User: A binder at this site on the bacterial 3-deoxy-D-manno-octulosonate 8-phosphate phosphatase KdsC has to cover greasy side chains while accommodating charged residues and exposed backbone nearby. How does the starting 64-residue minibinder manage that?

Target: MTRSDDTISALTIPALDERARPIRLLALDVDGVLTDGRLRYASQPEDDGDKVFHVRDGLGLKLLMQAGIDIALITGRVSPAVDRRAQELGIAHVIQGRDDKRVVLGALMAELNLEPAEVCYCGDDLPDLGAILHAGLGVTVADAPDYIRQRADLVTKTPGGHGAVRELCEWLLNAKGLWQDIIAAHERP

Starting binder: SAVVELARQMLENIATQPGYGPRARREDALELLRQALAQLSDPADREEVRRRHREIVERHGIPV

Folding the sequences together gives this model.
């Protein structure tokens, strides 16, 4: 029986795609998420620390920002490559040198006046777990350890560094009802 | 009963939506049953929603 507003639903558990609708921030770990998690050490220490990013992740993140979703990178390591990639993509929130991901996410949410339901967090390892569980939508990647995958709300099919973040971006845009229009805009001359 | 059929449909979505993590799938399925039962007073409807819930979680291997 419907109430006066013509709604009939008395059940309030949103499906995963409905949880995407209020998302205003995607926060990401870097290593094992935007990269495949491997580290490169050179013969000379000043040559250390290159990272391999996937180009499809880059376009996915740009599309989210164009749709009004903020992006944050939160990483326990410190790497000029991360700053350079973020600058290239126009990502304003880059926090490096912090393994306390849940605390950092909480501080960023307070700065941006966001509730957990408005936050998607993607990570792949134990330092991410508190943030994964706190976010309204906690996400991990296909190749994350089983104990991380079992505790995430959503698990990508694609491994970290191989387009997992692009897959998540498309999923978010599709769940928000935006993805088909984006495709159609790119079909036109 | 509209609540019984809505709960069944929502549980099928929980059980089959790609990407759902196993813990989230279990917790949402359990909470859905709790909410449905809180809104049903008729014993036959309550029995029917429990029966359908059990059938779906067993069919899809959800550990509840």
């Amino acid at each position: 029986m419907t109430r006066s507003d013509d709604t009939i639903s008395a059940l309030t558990i949103p499906a995963l795609d409905e949880r995407a609708r209020p998302i205003r921030l995607l926060a990401l770990d870097v290593d094992g998420v935007l990269t495949d998690g491997r580290l490169r050490y050179a013969s000379q220490p000043e040559d250390d620390g290159d990272k391999v990013f996937h180009v499809r992740d880059g376009l996915g993140l740009k599309l989210l920002m164009q749709a009004g979703i903020d992006i944050a990178l939160i990483t326990g390591r410190v790497s000029p490559a991360v700053d350079r990639r973020a600058q290239e993509l126009g990502i304003a929130h880059v926090i490096q040198g912090r393994d306390d991901k849940r605390v950092v996410l909480g501080a960023l949410m307070a700065e941006l006046n966001l509730e957990p339901a408005e936050v998607c967090y993607c990570g792949d390892d134990l330092p991410d777990l508190g943030a994964i569980l706190h976010a309204g939508l906690g996400v991990t990647v296909a190749d994350a350890p089983d104990y991380i995958r079992q505790r995430a709300d959503l698990v990508t099919k694609t491994p970290g560094g191989h387009g997992a973040v692009r897959e998540l971006c498309e999923w978010l845009l599709n769940a928000k009802g935006l993805w088909q229009d984006i495709i159609a805009a790119h079909e036109r001359p | 009963s509209a609540v019984v059929e809505l709960a069944r449909q929502m549980l099928e979505n929980i059980a089959t939506q790609p990407g759902y993590g196993p813990r989230a799938r279990r917790e949402d399925a359990l909470e859905l049953l709790r909410q449905a039962l809180a809104q049903l007073s008729d014993p036959a409807d309550r029995e029917e929603v429990r029966r359908r819930h059990r059938e779906i979680v067993e069919r899809h291997g959800i550990p509840v």

Model: All structures and binding outcomes here are computed predictions, not measurements. The binder's first helix lays Leu6 and Met10 against target Leu11. In the following loop, Gln17 and Tyr20 cover target Leu16, while Gly19 and Gly21 make backbone hydrogen bonds with target Val155 and Asp153. The second helix gathers around target Ile13, and its Asp28 forms a salt bridge with target Arg19.

User: What is the expected outcome of A7L+A24G relative to the start?

Model: Binding is likely impaired. Binder Ala7, in the first helix, only grazes target Leu11, and Ala24, in the second, rests on target Asp153. The mutant has no reliable predicted pose. Leucine may crowd its surroundings or glycine may loosen the helix, but the effects cannot be separated.

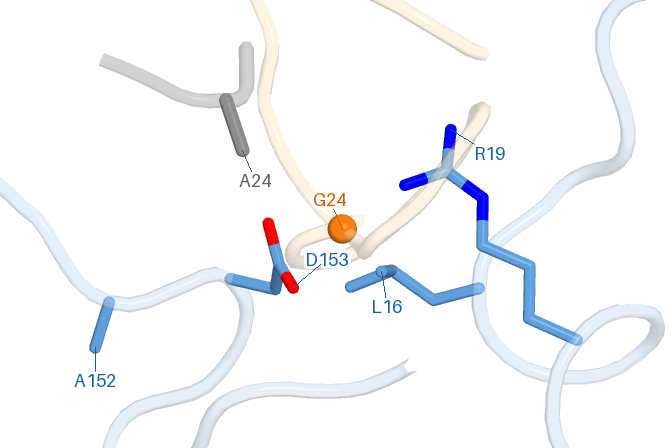
A24G is shown on the earlier design's pose near target Leu16, Arg19 and Asp153, with the old side chain gray, the new residue orange and target residues blue. Here and below, any dashes link polar atoms that lie close in one sampled model; the text follows the consensus of the predictions, so the two can differ.

User: Is A24V+Q35S better, worse or the same?

Model: Worse, by prediction. In the second helix, binder Gln35 touches target Ile13 and hydrogen bonds to the backbone of target Thr12. Serine may fall short of both, while branched valine may fit poorly against target Asp153. With the mutant's placement uncertain, these remain guesses.

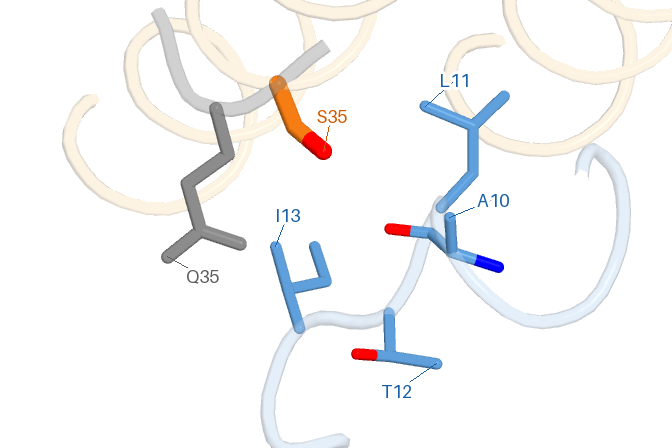
Q35S is shown with target Ala10, Leu11, Thr12 and Ile13.

User: Would M10Y+D28E make the binder better?

Model: Probably not; it looks worse, and no dependable pose emerges. Tyrosine may fit target Leu11 less readily than flexible methionine. Glutamate keeps the charge of binder Asp28, but its extra length could misalign the salt bridge to target Arg19.

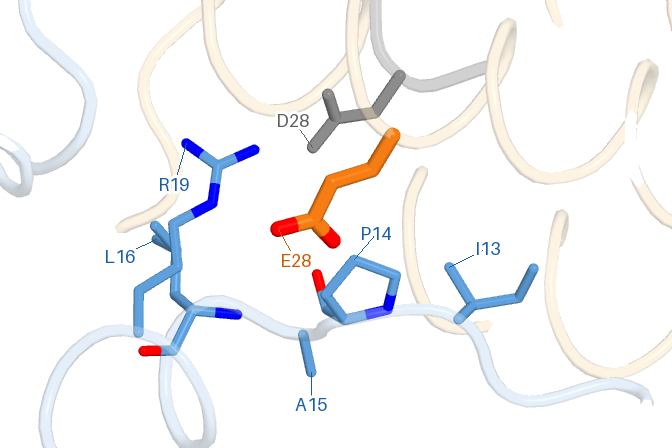
D28E is shown with target Ile13, Leu16 and Arg19.

User: What is expected of A7L+Y20Q?

Model: Likely weaker binding, with the new contacts unresolved. Glutamine removes the binder loop's aromatic ring from target Leu16, plausibly sacrificing hydrophobic cover. A7L is in a losing pair again, though neither pair isolates it.

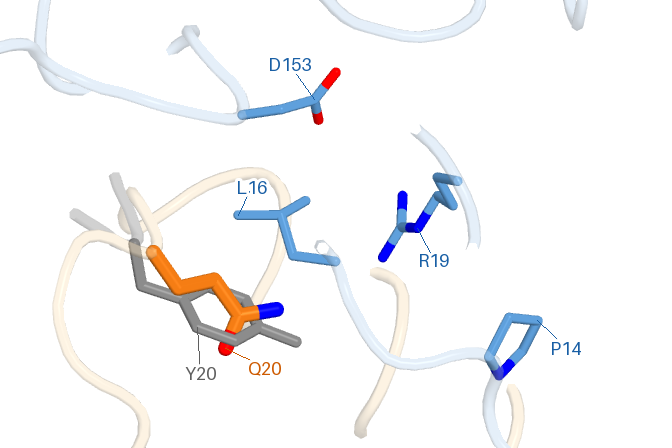
Y20Q is shown with target Pro14, Leu16, Arg19 and Asp153.

User: Is Q17H+Q39L better, worse or the same as the running best?

Model: It is predicted to be worse. Binder Gln17 hydrogen bonds to the backbone of target Leu16, a geometry histidine may not reproduce. Binder Gln39, in the second helix, lies against target Ala10, where leucine's branching could be awkward. The mutant cannot be placed well enough to tell.

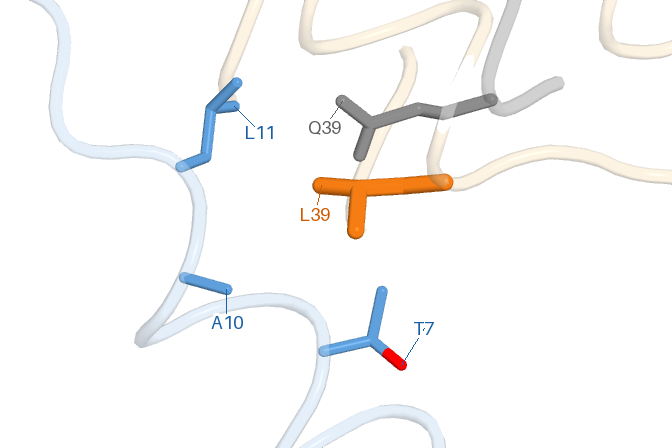
Q39L is shown with target Thr7, Ala10 and Leu11.

User: Would G19F+R23H help?

Model: Probably not; predicted binding is worse. Binder Gly19 pairs with the backbone of target Val155, while Arg23, early in the second helix, brushes target Leu133, Gln150 and Arg151. Either new ring might disturb this turn, but there is no trustworthy pose to inspect.

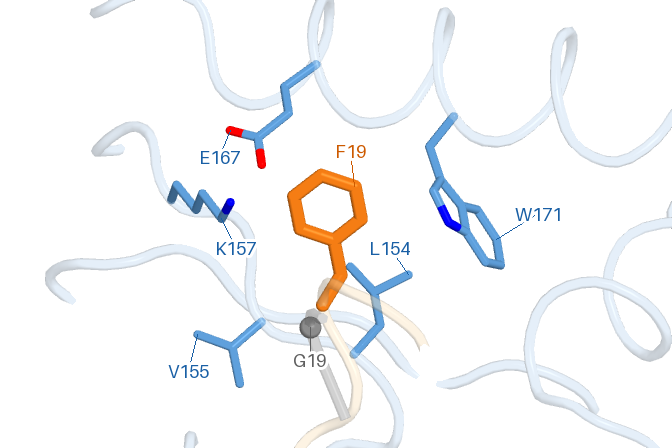
G19F is shown with target Leu154, Val155, Lys157, Glu167 and Trp171.

User: Give the expected outcome of L6Q.

Model: Likely improved, so it becomes the running best. Binder Gln6 leans on target Leu11 as leucine did, and binder Arg23 now sits near the like-charged target Arg151. These contacts do not explain the gain. Perhaps a partly exposed position suits a side chain with a polar tip.

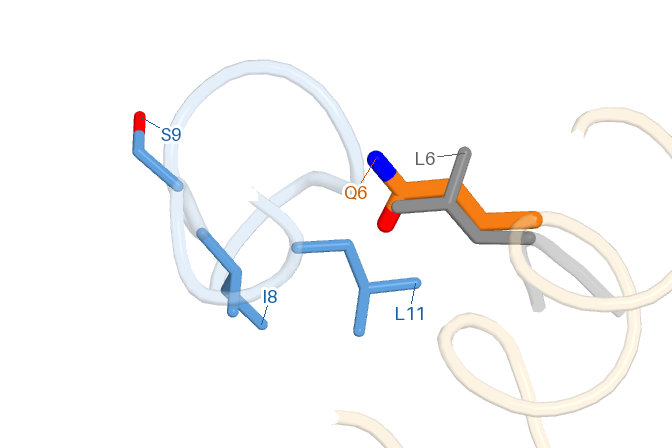
L6Q is shown with target Ile8, Ser9 and Leu11.

User: Does G19R+R23G come out better, worse or the same?

Model: Far worse in the prediction, so neither replacement is kept. Removing binder Arg23 should relieve repulsion from target Arg151, while arginine at binder position 19 adds bulk and charge beside the backbone bond to target Val155. Without a credible pose, the cause of the drop is unclear.

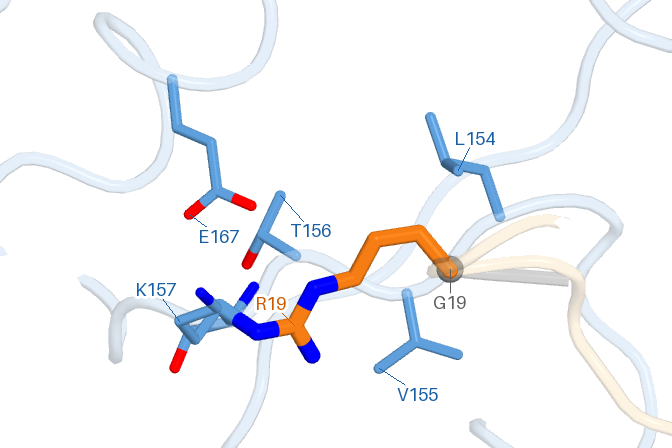
G19R is shown with target Leu154, Val155, Lys157 and Glu167.

User: Would R23G alone make the binder better?

Model: Probably, yes, and it is carried forward. The positive charge near target Arg151 disappears, and the backbone of binder Gly23 hydrogen bonds with target Gln150. Binder Tyr20 also gains a hydrogen bond to target Arg19. Less repulsion and a closer backbone approach seem to outweigh two losses: binder Pro22's contact with target Gln150, and a hydrogen bond from binder Gln39 to the backbone of target Ala10.

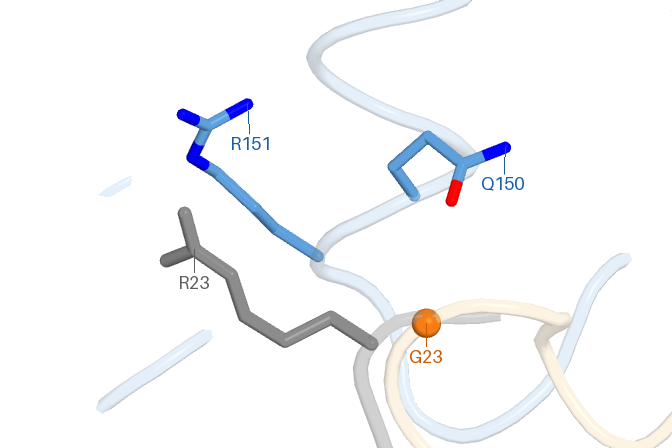
R23G is shown with target Gln150 and Arg151.

User: How should Q6K+Q39S compare with the running best?

Model: Binding is likely improved, and both replacements stay. Binder Lys6 still meets target Leu11, presumably through its hydrocarbon stem. Ser39 only skims target Thr7 and Ala10, whereas glutamine rested on Ala10. Binder Val3 gains contact with target Thr7, and Pro22 returns to target Gln150. A smaller residue at 39 may let the helices settle, but neither replacement earns the credit alone.

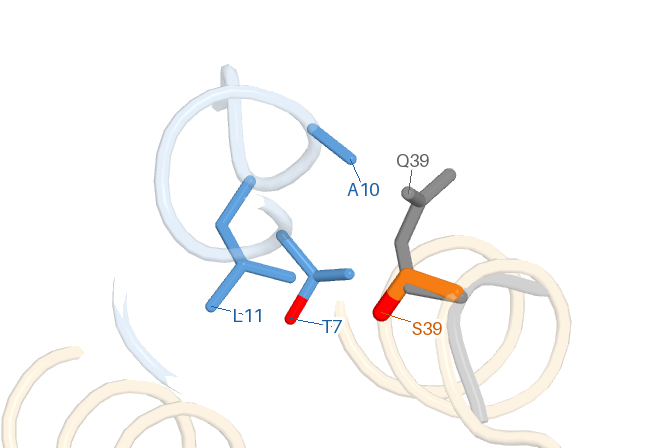
Q39S is shown with target Thr7, Ala10 and Leu11.

User: Is G21A better, worse or the same?

Model: Much worse, as modelled. In the binder loop, Ala21 keeps the backbone bond to target Asp153 and adds contact with Ala152 and Asp153. Binder Ala24 also meets target Asp153, while binder Gln35 leaves target Ile13. The added methyl may shift the binder or strain a turn that needs glycine's flexibility.

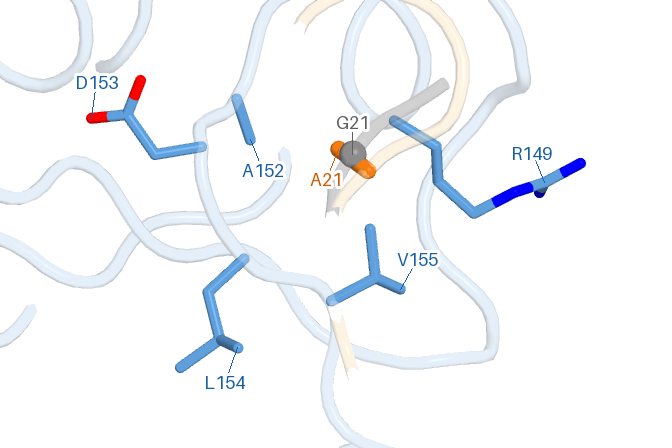
G21A is shown with target Arg149, Ala152, Asp153 and Val155.

User: Would Q17E+G19R improve on the running best?

Model: Probably, yes; predicted binding improves, and both are kept. Binder Glu17 covers target Leu16 as glutamine did. Binder Arg19 retains the backbone bond to target Val155, stretches along Leu154, Lys157, Glu167 and Trp171, and forms a salt bridge with Glu167. That plausibly outweighs the nearby positive charge of target Lys157.

The same Arg19 and Gly23 fared badly together earlier. This binder differs from that one at positions 6, 17 and 39, so context appears to matter.

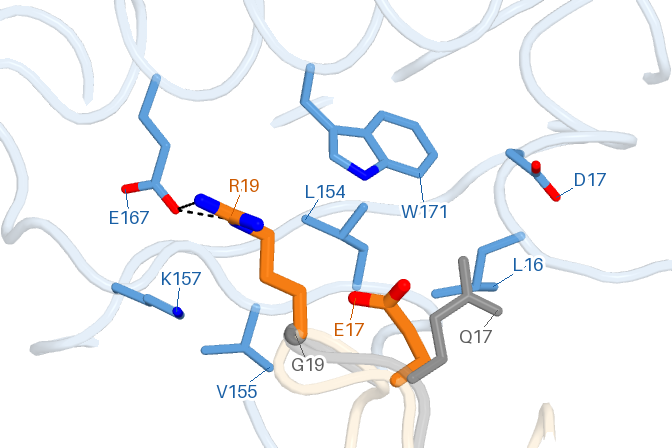
Q17E+G19R is shown with target Leu16, Leu154, Val155, Lys157, Glu167 and Trp171.

User: Report the expected outcome of A2D+P18D.

Model: Likely impaired, and severely. At the start of the first helix, binder Ala2 touches target Ile8, but aspartate finds no lasting partner. In the loop, Asp18 trades proline's packing against target Lys157 for a salt bridge. Binder Arg19 loses its packing with that lysine, and Gly23 its hydrogen bond to target Gln150. The new charge pair may be too little to repay lost hydrophobic contact and loop rigidity.

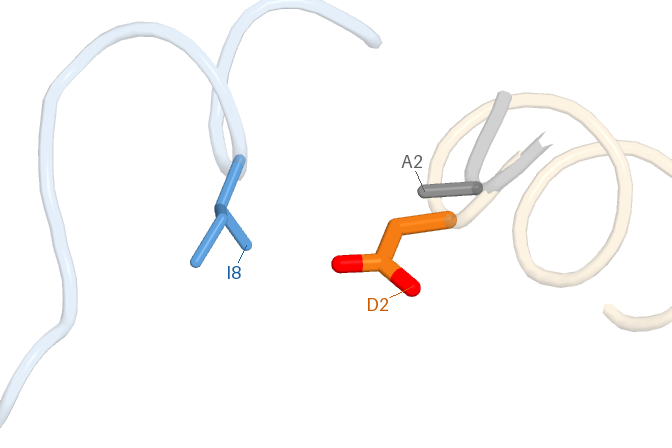
A2D is shown with target Ile8.

User: Is the binder better, worse or the same with R19Q?

Model: Worse, according to the prediction. Glutamine keeps the backbone bond to target Val155 and still lies along Leu154 and Lys157, but it misses Trp171 and offers Glu167 a hydrogen bond in place of a salt bridge. Binder Val3 trades target Ile8 for Leu11, and binder Glu17 leaves target Leu16. This single replacement suggests that arginine's reach and charge are useful here.

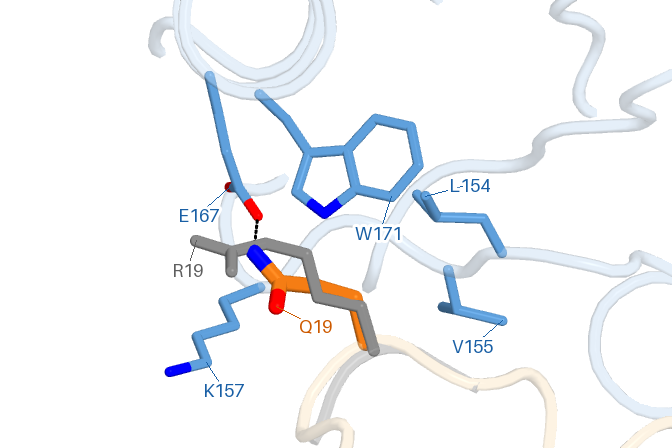
R19Q is shown with target Leu154, Val155, Lys157, Glu167 and Trp171.

User: Would P22E+S39L make the binder better?

Model: Probably not; it looks far worse. Binder Pro22 opens the second helix against target Gln150, whereas glutamate hardly reaches Arg149 or Gln150. Binder Leu39 gains packing with target Thr7, Ala10 and Leu11, but binder Val3 loses target Ile8. Leucine may wedge the first helix away, or losing proline may loosen the turn.

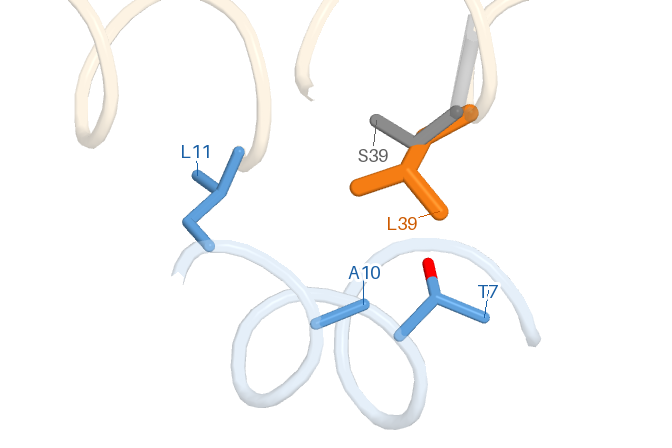
S39L is shown with target Thr7, Ala10 and Leu11.

User: Which design is best overall?

Model: The one carrying L6K+Q17E+G19R+R23G+Q39S. It is predicted to bind far better than the start, with a confidently modelled interface.

Final binder: SAVVEKARQMLENIATEPRYGPGARREDALELLRQALASLSDPADREEVRRRHREIVERHGIPV

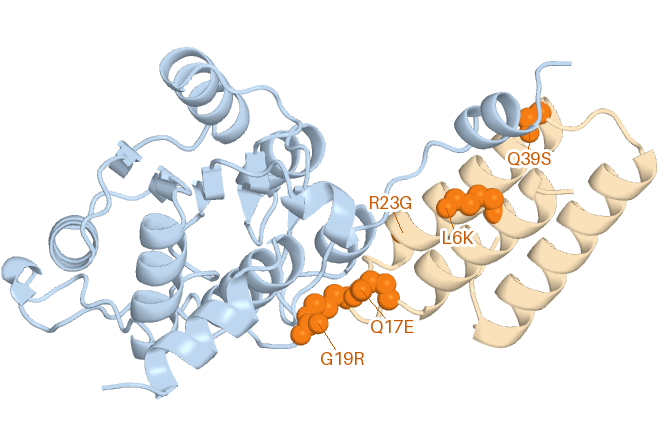
The final complex has the target in pale blue and the binder in pale orange, with side chains that differ from the start as orange spheres.

User: What does this target want from a binder?

Model: The predictions favor hydrocarbon cover over the target's Ile8, Leu11, Ile13 and Leu16. Binder Ala2, Val3, Met10, Tyr20 and Leu32 supply it, helped by the long polar side chains of Lys6, Glu17 and Glu31. Binder Asp28 and Tyr20 give target Arg19 polar partners, and binder Gln35 hydrogen bonds to target Thr12.

They also favor a close backbone fit from binder positions 19, 21 and 23 to target Val155, Asp153 and Gln150. That means glycine at 21 and 23 and, in the final background, arginine at 19 reaching target Glu167 and Trp171.

The clearest things to avoid in the binder are even a methyl at 21 and arginine at 23 beside target Arg151. Aspartate at 2, leucine at 39 and replacing Pro18 or Pro22 also look unfavorable, though that evidence comes only from paired replacements.